# Mutating an antibody Fv against beta-L-arabinobiosidase

Our target is beta-L-arabinobiosidase (hypBA2) from Bifidobacterium longum subsp. longum.

Target sequence: TNVDSASKSTTNVAKDADVTGTTYAEKDTNYPAKNAVDGKTVMESFWGTKGSENKTDTLNIKFKDGKQKIDDIRLYFYQSSSSQTISGYAEPANYKLEYQKDDGTWAPIADQVRTPNYAGANYNRIQFTPVETTTIRVTFTPQAGMAVGVKEIEAYNT

Starting Fv: VH: QVQLVQSGAEVKKPGASVKVSCKAFGYTFTGHWLHWVRQAPGQGLEWVGWINPNSGDTNYAQKFQGRVTMTRDTSISTAYMELSRLRSDDTAVYYCARVRWGYDAFDIWGQGTMVTVSS VL: DIQMTQSPSSVSASVGDRVTIACRASQSISSYLNWYQQRPGKAPQLLIYAASSLQSGVPSRFSGSGSGTDFTLTINSLQPEDFATYYCQQSYYTPWTFGGGTKLEIK

This is the structural model for those sequences.
């Protein structure tokens, strides 16, 4: 990784990340966690929590190329808004971002500027003081009676 | 106690509009999607559409496109369904129904609102 | 739209009998199939969700099975309060569609 480089990367370091440790895989396997890191923001390529009995679910993203410096996360939700879409999905009530420290413990990502400053129905950009980490996780609190669908999570050093 | 309470019965003439209300009690209104389902006398259940009370987004069955409008007022935990250009075959009981926590099923139903369209 | 076909449209049975109601989807809906009971003059009530999961408070004499396109509701040891109409409903794709109903009459 290039911590002090004069240039910034436009590479999405979350693409094809290891999602092992994600707390729920849909029972029917139609919407597995890997869909959140496959580089596609299309309607039916998402990680879905439909059927989960957990009060929250966590998407775990271990970067393919090891430790990365990141300061920008982009998060795309699936929502059921057309006549031929998978039903029962809405943006979460809230979400929490954490990174893994070198000792294996988790810390919150500090100094976040969220655009929008709530969980937006589709696109969310979260900018923050850079962290260096191998792994991020996002914990989603769903709206009651709904499931959370994550079309993509992207991570950048901008 | 969790419940949905609907407005009272309506009698309308063909060509008129009707607006049915559905007030939520005992749960977080914006945390559950609401659907509207109708039932003509002696007939089965027919899906009309849904509203996401958090966002206000809606989706309507094709049969009702252009004639139905679903709205909500989150400050009073109330959803509305308005059906316009009524005709006699719109005579039905109209139900609002809440989507269950954790799975797409209707776990709480309103008591129903009879709408009668007659000349 | 996904068409839901129930059979039979009505059935007469005695208290204590076992009754089976079938529901068929026009295309696969995985296990996204729900069953409702509607007593005369009342709103429907959820019995079974996800093809086979009993809603809280529903007696164990009710059971559901199936996946894909073919589903079954079974009532074991029929009771007088089970006189009602039963509807299946898919929640896989909008519009969420219902079967035509099965009216259960007690002899």
């Amino acid at each position: 990784t290039n911590v002090d480089s004069a240039s910034k990367s436009t590479t999405n370091v979350a693409k094809d990340a290891d999602v092992t440790g994600t707390t729920y895989a849909e029972k029917d396997t139609n919407y597995p966690a890997k869909n959140a890191v496959d580089g596609k923001t299309v309607m039916e390529s998402f990680w879905g929590t439909k059927g989960s009995e957990n009060k929250t679910d966590t998407l775990n993203i271990k970067f393919k190329d090891g430790k990365q410096k990141i300061d920008d996360i982009r998060l795309y939700f699936y929502q059921s808004s057309s006549s031929q879409t998978i039903s029962g999905y809405a943006e979460p009530a809230n979400y929490k971002l954490e990174y893994q420290k070198d000792d294996g413990t988790w810390a919150p990502i500090a100094d976040q500027v969220r655009t929008p400053n709530y969980a937006g129905a589709n696109y969310n950009r979260i900018q923050f003081t850079p962290v260096e980490t191998t792994t991020i996780r996002v914990t989603f609190t769903p709206q009651a009676g709904m499931a959370v669908g994550v079309k993509e999570i992207e991570a950048y050093n901008t | 106690q969790v419940q949905l309470v609907q407005s009272g019965a309506e009698v309308k003439k063909p060509g008129a509009s009707v607006k049915v209300s559905c007030k939520a009690f005992g749960y977080t209104f914006t945390g559950h999607w609401l659907h509207w389902v109708r039932q003509a006398p002696g007939q089965g259940l027919e899906w009309v559409g849904w509203i996401n009370p958090n966002s206000g987004d809606t989706n309507y069955a094709q049969k009702f496109q252009g004639r139905v409008t679903m709205t909500r007022d989150t400050s009073i935990s109330t959803a509305y369904m308005e059906l316009s250009r009524l005709r006699s075959d719109d005579t039905a009981v109209y139900y609002c129904a809440r989507v269950r926590w954790g799975y797409d099923a209707f776990d709480i139903w309103g008591q129903g609102t009879m709408v009668t369209v007659s000349s | 739209d996904i068409q839901m076909t129930q059979s039979p449209s009505s059935v007469s049975a005695s208290v204590g009998d076992r009754v089976t109601i079938a529901c068929r989807a026009s295309q696969s809906i995985s296990s996204y199939l729900n069953w409702y009971q509607q007593r005369p003059g009342k709103a429907p009530q959820l019995l079974i969700y996800a093809a086979s999961s009993l809603q809280s408070g529903v007696p164990s004499r009710f059971s559901g099975s199936g996946s894909g396109t073919d589903f079954t509701l079974t009532i074991n040891s029929l009771q007088p309060e089970d006189f009602a109409t039963y509807y299946c409903q898919q929640s896989y794709y909008t519009p969420w569609t219902f079967g035509g109903g099965t009216k259960l009459e007690i002899k």

Every structure and outcome we discuss is a computed prediction, and none has been checked by experiment.

## Variant 1: H:W33Y/H:A105Y

We begin by placing tyrosines in CDR-H1 and CDR-H3. H: and L: mark the binder's heavy and light chains, target residues have no prefix, and each chain is numbered sequentially. The starting Fv has no reliable placement on the target, so we cannot say what H:W33 or H:A105 touches.

The variant ranks just as poorly as the start. Its placement is also uncertain, and the start remains the running best.

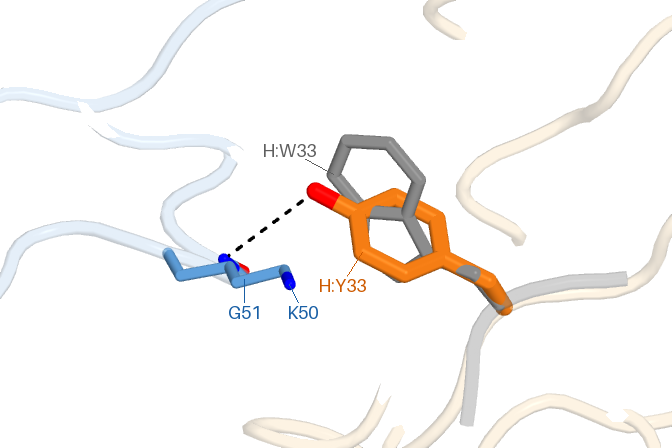
H:W33Y with target K50 and G51, the old binder overlaid on the new pose, with the old side chain gray, the new one orange and target residues blue. Here and below, any dashes link polar atoms that lie close in one sampled model; only those that persist from model to model count as bonds in the text.

## Variant 2: H:D104S

Next, a CDR-H3 aspartate with unknown contacts becomes a small, neutral serine. The ranking is no better. Removing this charge yields no trustworthy pose, and the mutation is dropped.

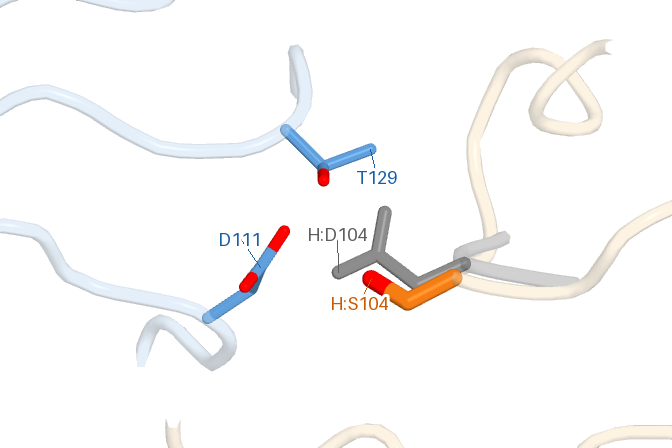
H:D104S with target D111 and T129, the old binder overlaid on the new pose.

## Variant 3: L:S53R/L:Y92W/L:T94Y

Now CDR-L2 receives an arginine and CDR-L3 two larger, aromatic side chains, again with no known contacts to lose. This ranks as poorly as the start. There is still no dependable interface to interpret, and the start stays.

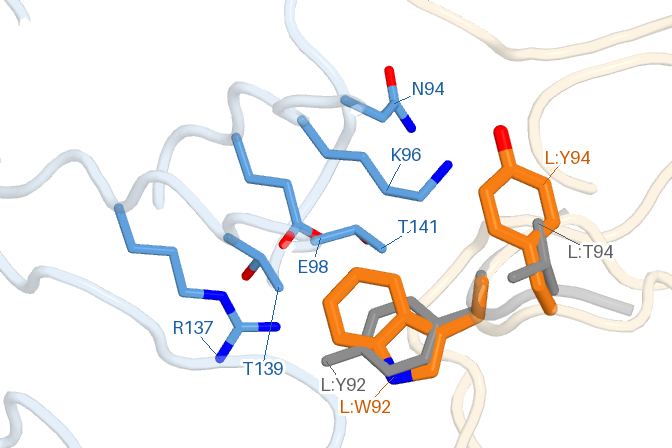
L:Y92W/L:T94Y with target N94, K96, E98, R137, T139 and T141, the old binder overlaid on the new pose.

## Variant 4: L:S53R/L:Y92W

From the same unplaced start, two of those mutations recur while L:T94 stays. The variant ranks far better and becomes the running best.

L:W92 lies against target K96, E98 and T139, and L:R53 grazes A110. A broad indole plausibly suits these strand residues by covering the hydrocarbon parts of their side chains, though neither mutation is tested alone. Comparison with variant 3 shows that L:T94Y is predicted to be damaging in this particular background.

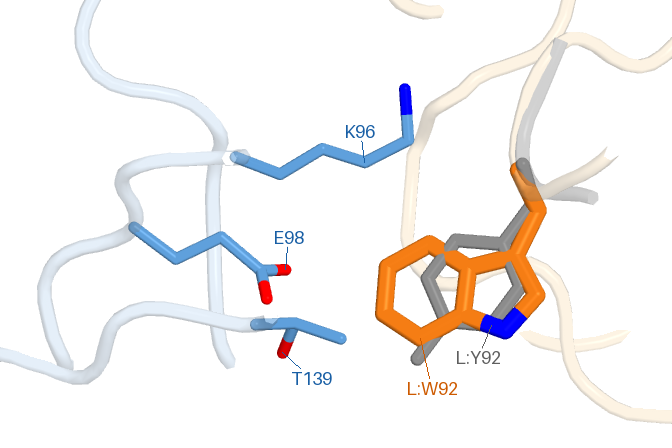
L:Y92W with target K96, E98 and T139, the old binder overlaid on the new pose.

## Variant 5: H:W33A/H:N54Y/L:Q27E

Going in, H:W33 brushes target A93 and Y118, H:N54 rests against Y118, and L:Q27 has no consistent partner. Predicted affinity increases, and all three mutations are carried forward.

The backbone of H:A33 now hydrogen-bonds to Y118, H:Y54 keeps the packing there, and L:E27 stays out of contact. Removing the bulky tryptophan may let Y118 approach the backbone, but the three effects cannot be separated.

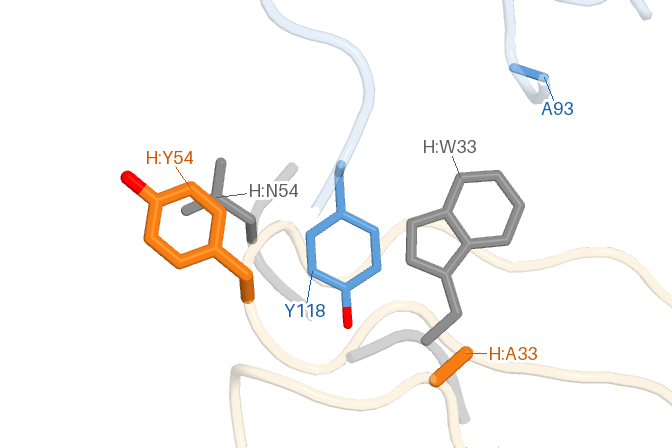
H:W33A/H:N54Y with target A93 and Y118.

## Variant 6: H:Y54N/H:N59Y/L:T94Y

Here H:Y54, which lies against Y118, reverts to asparagine, while tyrosines replace H:N59 and L:T94, neither of which engages the target. The combination is predicted to strengthen binding, giving a new running best.

H:Y59 meets A93, and L:Y94 settles against N94 and T141. H:N54 lets go of Y118, and L:R53 leaves A110. The added aromatic packing may outweigh those losses. Notice that L:T94Y, unfavorable earlier, now belongs to an improvement, a reversal the contacts do not explain.

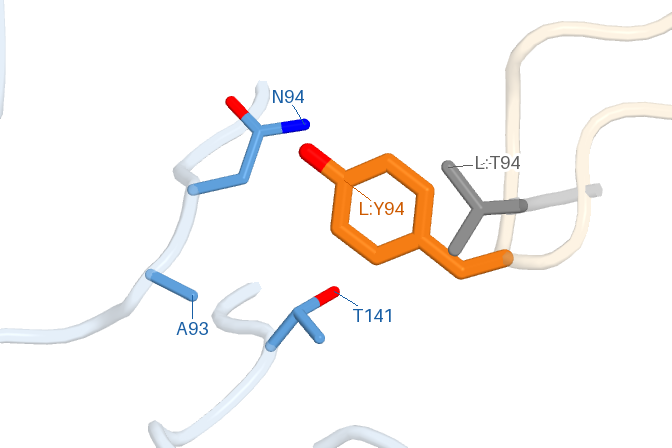
L:T94Y with target A93, N94 and T141.

## Variant 7: H:D57N/H:Y59N/L:Y93T/L:W96Y

Of these four residues, H:Y59 contacts A93 and L:Y93 covers K55, T56 and T141, while H:D57 and L:W96 have no regular partner. The variant ranks slightly better, so all four mutations stay.

L:Y96 hydrogen-bonds to target K96, and L:Y94 gains a hydrogen bond to N94 and, through its backbone, to K55. L:T93 only skims K55 and T56, and neither new asparagine engages. Improved polar pairing along CDR-L3 may just offset the lost packing.

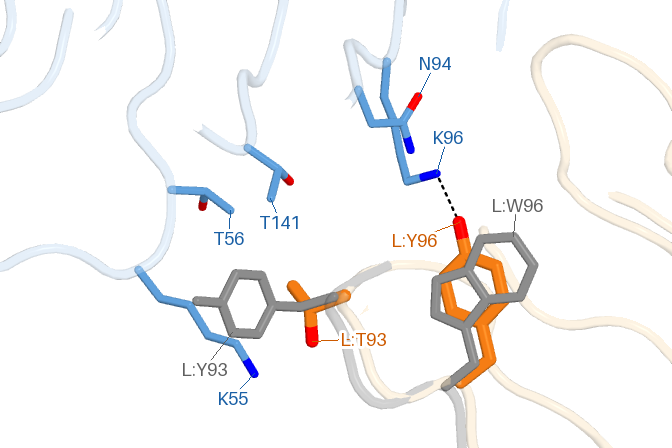
L:Y93T/L:W96Y with target K55, T56, N94, K96 and T141.

## Variant 8: H:A33S/H:R100Y/H:W101Y

In the running best, H:W101 leans on N117, while H:A33 and H:R100 make no lasting contact. Predicted binding is about the same, and the mutations are not kept.

H:Y101 still meets N117 and hydrogen-bonds to its backbone, and L:R53 bonds to the P108 backbone. However, H:G31 loses its backbone bond to N117 and H:N54 its renewed packing against Y118. With H:S33 and H:Y100 unengaged, the gains and losses seem to cancel.

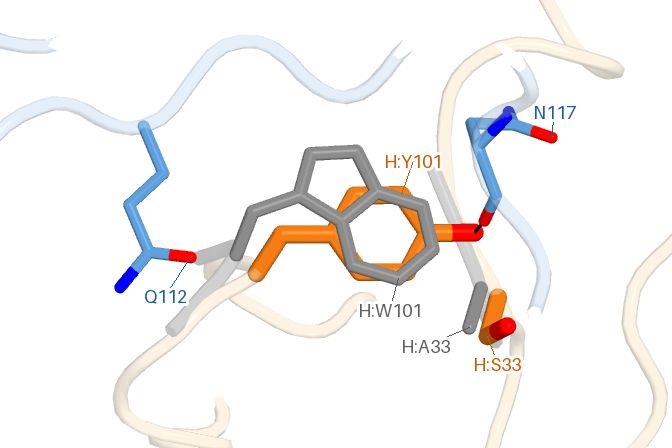
H:W101Y/H:A33S with target Q112 and N117.

## Variant 9: H:A33S

Now we see the serine alone, adding a hydroxyl where alanine has no stable target contact. It is predicted to be tolerated, without benefit, so alanine stays.

H:S33 finds no partner either. Elsewhere, H:N54 gains a hydrogen bond to Y118 and L:Y94 loses its backbone bond to K55, apparently an even exchange.

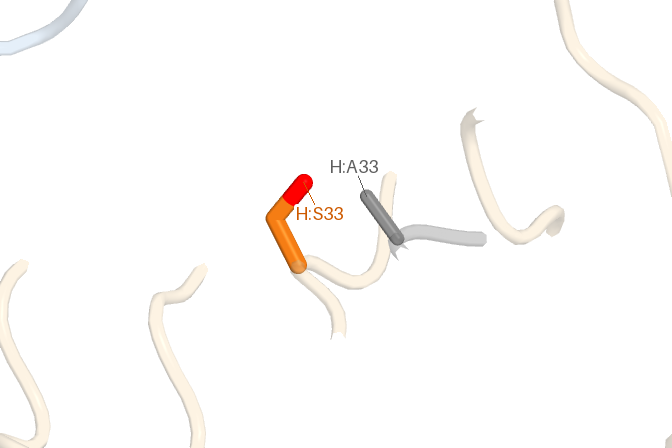
H:A33S, with no target residue near enough to draw.

## Variant 10: H:N59I/H:R100Y

Two polar residues without persistent target contacts give way to more hydrophobic ones. Predicted affinity increases slightly, and this becomes the running best.

H:I59 lightly touches A93, while H:Y100 remains unengaged. Isoleucine is a reasonable neighbor for an alanine methyl group, but so faint a contact offers only a tentative explanation.

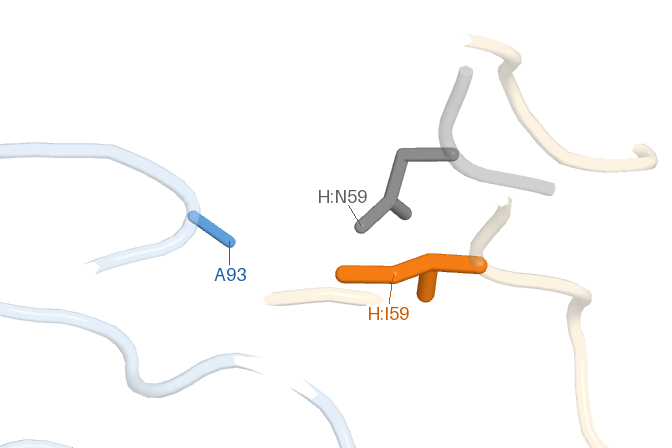
H:N59I with target A93.

## Variant 11: H:I59N/L:A50Y

H:I59, grazing A93, returns to asparagine, and the small L:A50, seated against P108, becomes tyrosine. Predicted binding is far weaker, and both mutations are discarded.

L:Y50 still contacts P108 and bonds to the I109 backbone, while H:N59 brushes P142 and A144. H:D104 and L:Y96 gain hydrogen bonds to N94, but L:Y94 loses its own. H:Y103 and L:Y32 also lose their bonds to the backbones of I109 and L97, respectively.

Since H:N59 costs little in earlier designs, I suspect the larger ring shifts the interface and competes with H:Y103, although L:A50Y is never isolated.

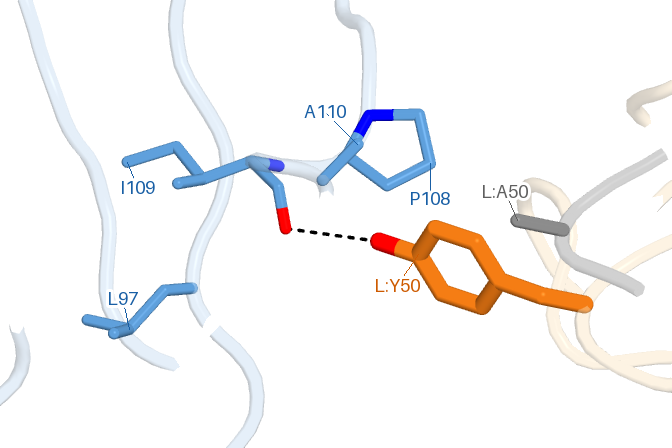
L:A50Y with target L97, P108, I109 and A110.

## Variant 12: H:N54R/H:I59N/H:G102A

Beforehand, H:N54 sits against Y118, H:I59 skims A93, and H:G102 just reaches Q112 and R114. The variant ranks level with the running best, which stays.

H:R54 adds a hydrogen bond to its packing with Y118, H:A102 presses against Q112, and H:Y100 bonds to the Q112 backbone. H:N59 loses A93. The extra contacts bring no net gain, perhaps because ordering and desolvating an arginine has a cost.

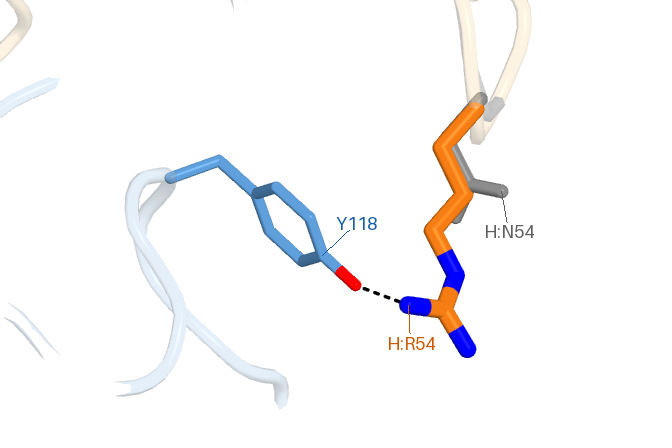
H:N54R with target Y118.

## Variant 13: H:A33F/H:Y100W

This time, two residues with no settled target contact both grow. The pair is predicted to weaken binding and is left behind.

H:F33 reaches Y118, whereas H:W100 finds no partner. H:W101 loses Y118 and meets R114, L:Y32 loses its bond to the L97 backbone, and H:D104 and L:Y96 bond to N94. The phenyl ring may crowd the space around Y118. That would fit variant 5, though both variants include other mutations.

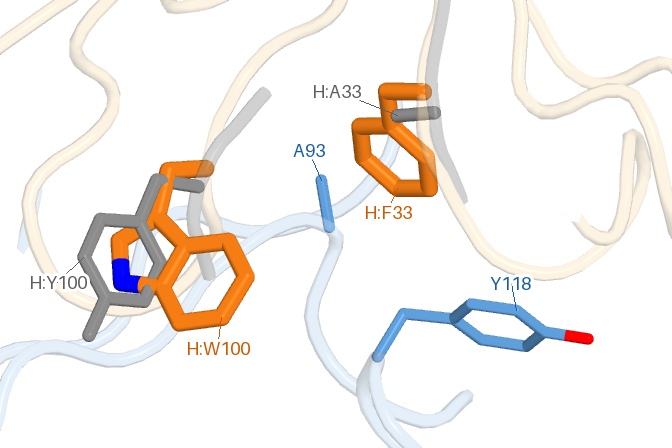
H:A33F/H:Y100W with target A93 and Y118.

## Variant 14: H:H32Y/H:W101H

H:H32 makes a glancing contact with N117, and H:W101 lies across N117 and Y118. Replacing both leaves predicted affinity essentially unchanged, so the running best holds.

H:H101 retains that packing and bonds to the N117 backbone, while H:Y32 brushes N117 and Y118. New contacts link the H:N54 backbone to Y118, H:N57 to Q143 and L:Y96 to N94, but H:Y103 loses P108 and L:Y32 its bond to L97. As in variant 8, the indole appears dispensable.

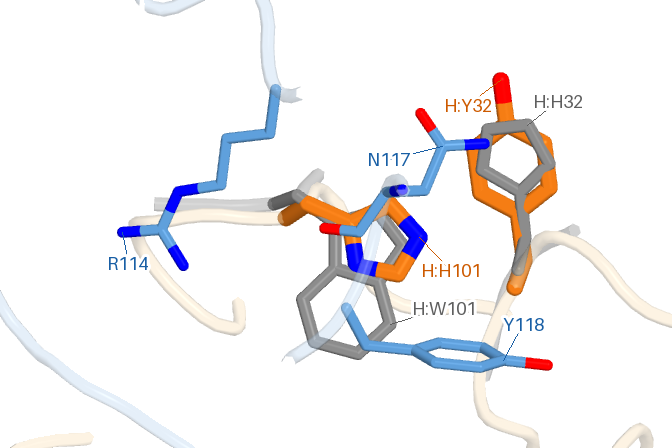
H:W101H/H:H32Y with target R114, N117 and Y118.

## Variant 15: H:W101E

The same tryptophan, against N117 and Y118, now becomes a negatively charged glutamate. This single mutation is predicted to be slightly advantageous, and it is kept.

H:E101 retains N117 but gives up Y118, and H:I59 sits more firmly on A93. A slimmer side chain may let the heavy chain settle. Nearby R114 could also favor an acid, though no salt bridge is seen.

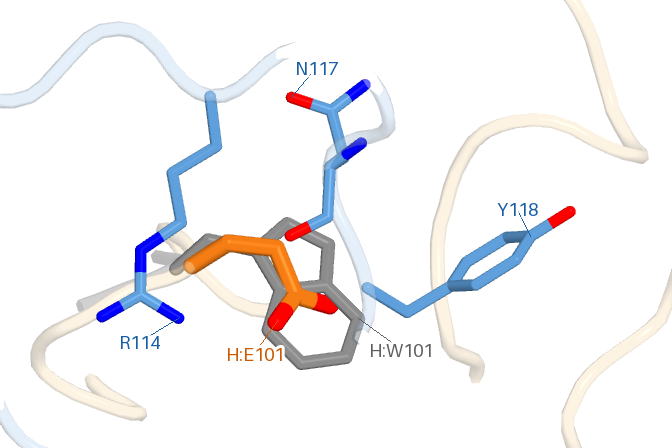
H:W101E with target R114, N117 and Y118.

## The mutations carried forward

Variant 15 is the overall best, ranking far better than the start, with a confidently predicted interface. It carries H:W33A/H:D57N/H:N59I/H:R100Y/H:W101E and L:Q27E/L:S53R/L:Y92W/L:Y93T/L:T94Y/L:W96Y.

Final Fv: VH: QVQLVQSGAEVKKPGASVKVSCKAFGYTFTGHALHWVRQAPGQGLEWVGWINPNSGNTIYAQKFQGRVTMTRDTSISTAYMELSRLRSDDTAVYYCARVYEGYDAFDIWGQGTMVTVSS VL: DIQMTQSPSSVSASVGDRVTIACRASESISSYLNWYQQRPGKAPQLLIYAASRLQSGVPSRFSGSGSGTDFTLTINSLQPEDFATYYCQQSWTYPYTFGGGTKLEIK

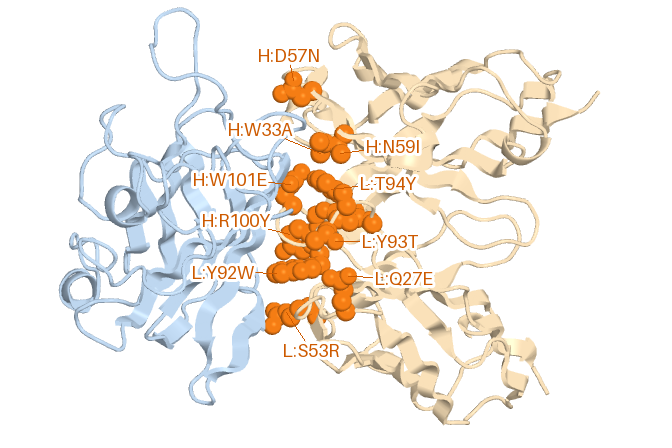
The final complex, with the target pale blue, the binder pale orange and side chains that differ from the start as orange spheres.

So what does this target want? The predictions favor aromatic side chains over its strands. L:W92 covers K96, E98 and T139, L:Y32 spans K96, E98 and P108, and L:Y94 lies on T141 while bonding to N94 and K55. Polar groups complete this patch: the L:S91 and L:W92 backbones bond to K96, and L:S30 to E98.

Next door, H:Y103 packs against P108 and Q112 and bonds to the backbones of I109, D111 and Q112. Small L:A50 and L:S31 fit against P108, and positively charged L:R53 forms a salt bridge with D111.

Hydrophobic H:W50 and H:I59 cover A93. The surrounding loops meet mostly polar groups: the H:G31 backbone, H:H32 and H:E101 at N117, H:N54 at Y118, and H:N57 at Q143.

The predictions argue against large rings in place of L:A50 or H:A33, although that evidence comes from combined mutations. They also caution against simply adding contacts, since a new hydrogen bond often comes with a loss elsewhere, and a mutation that suits one background may not suit another.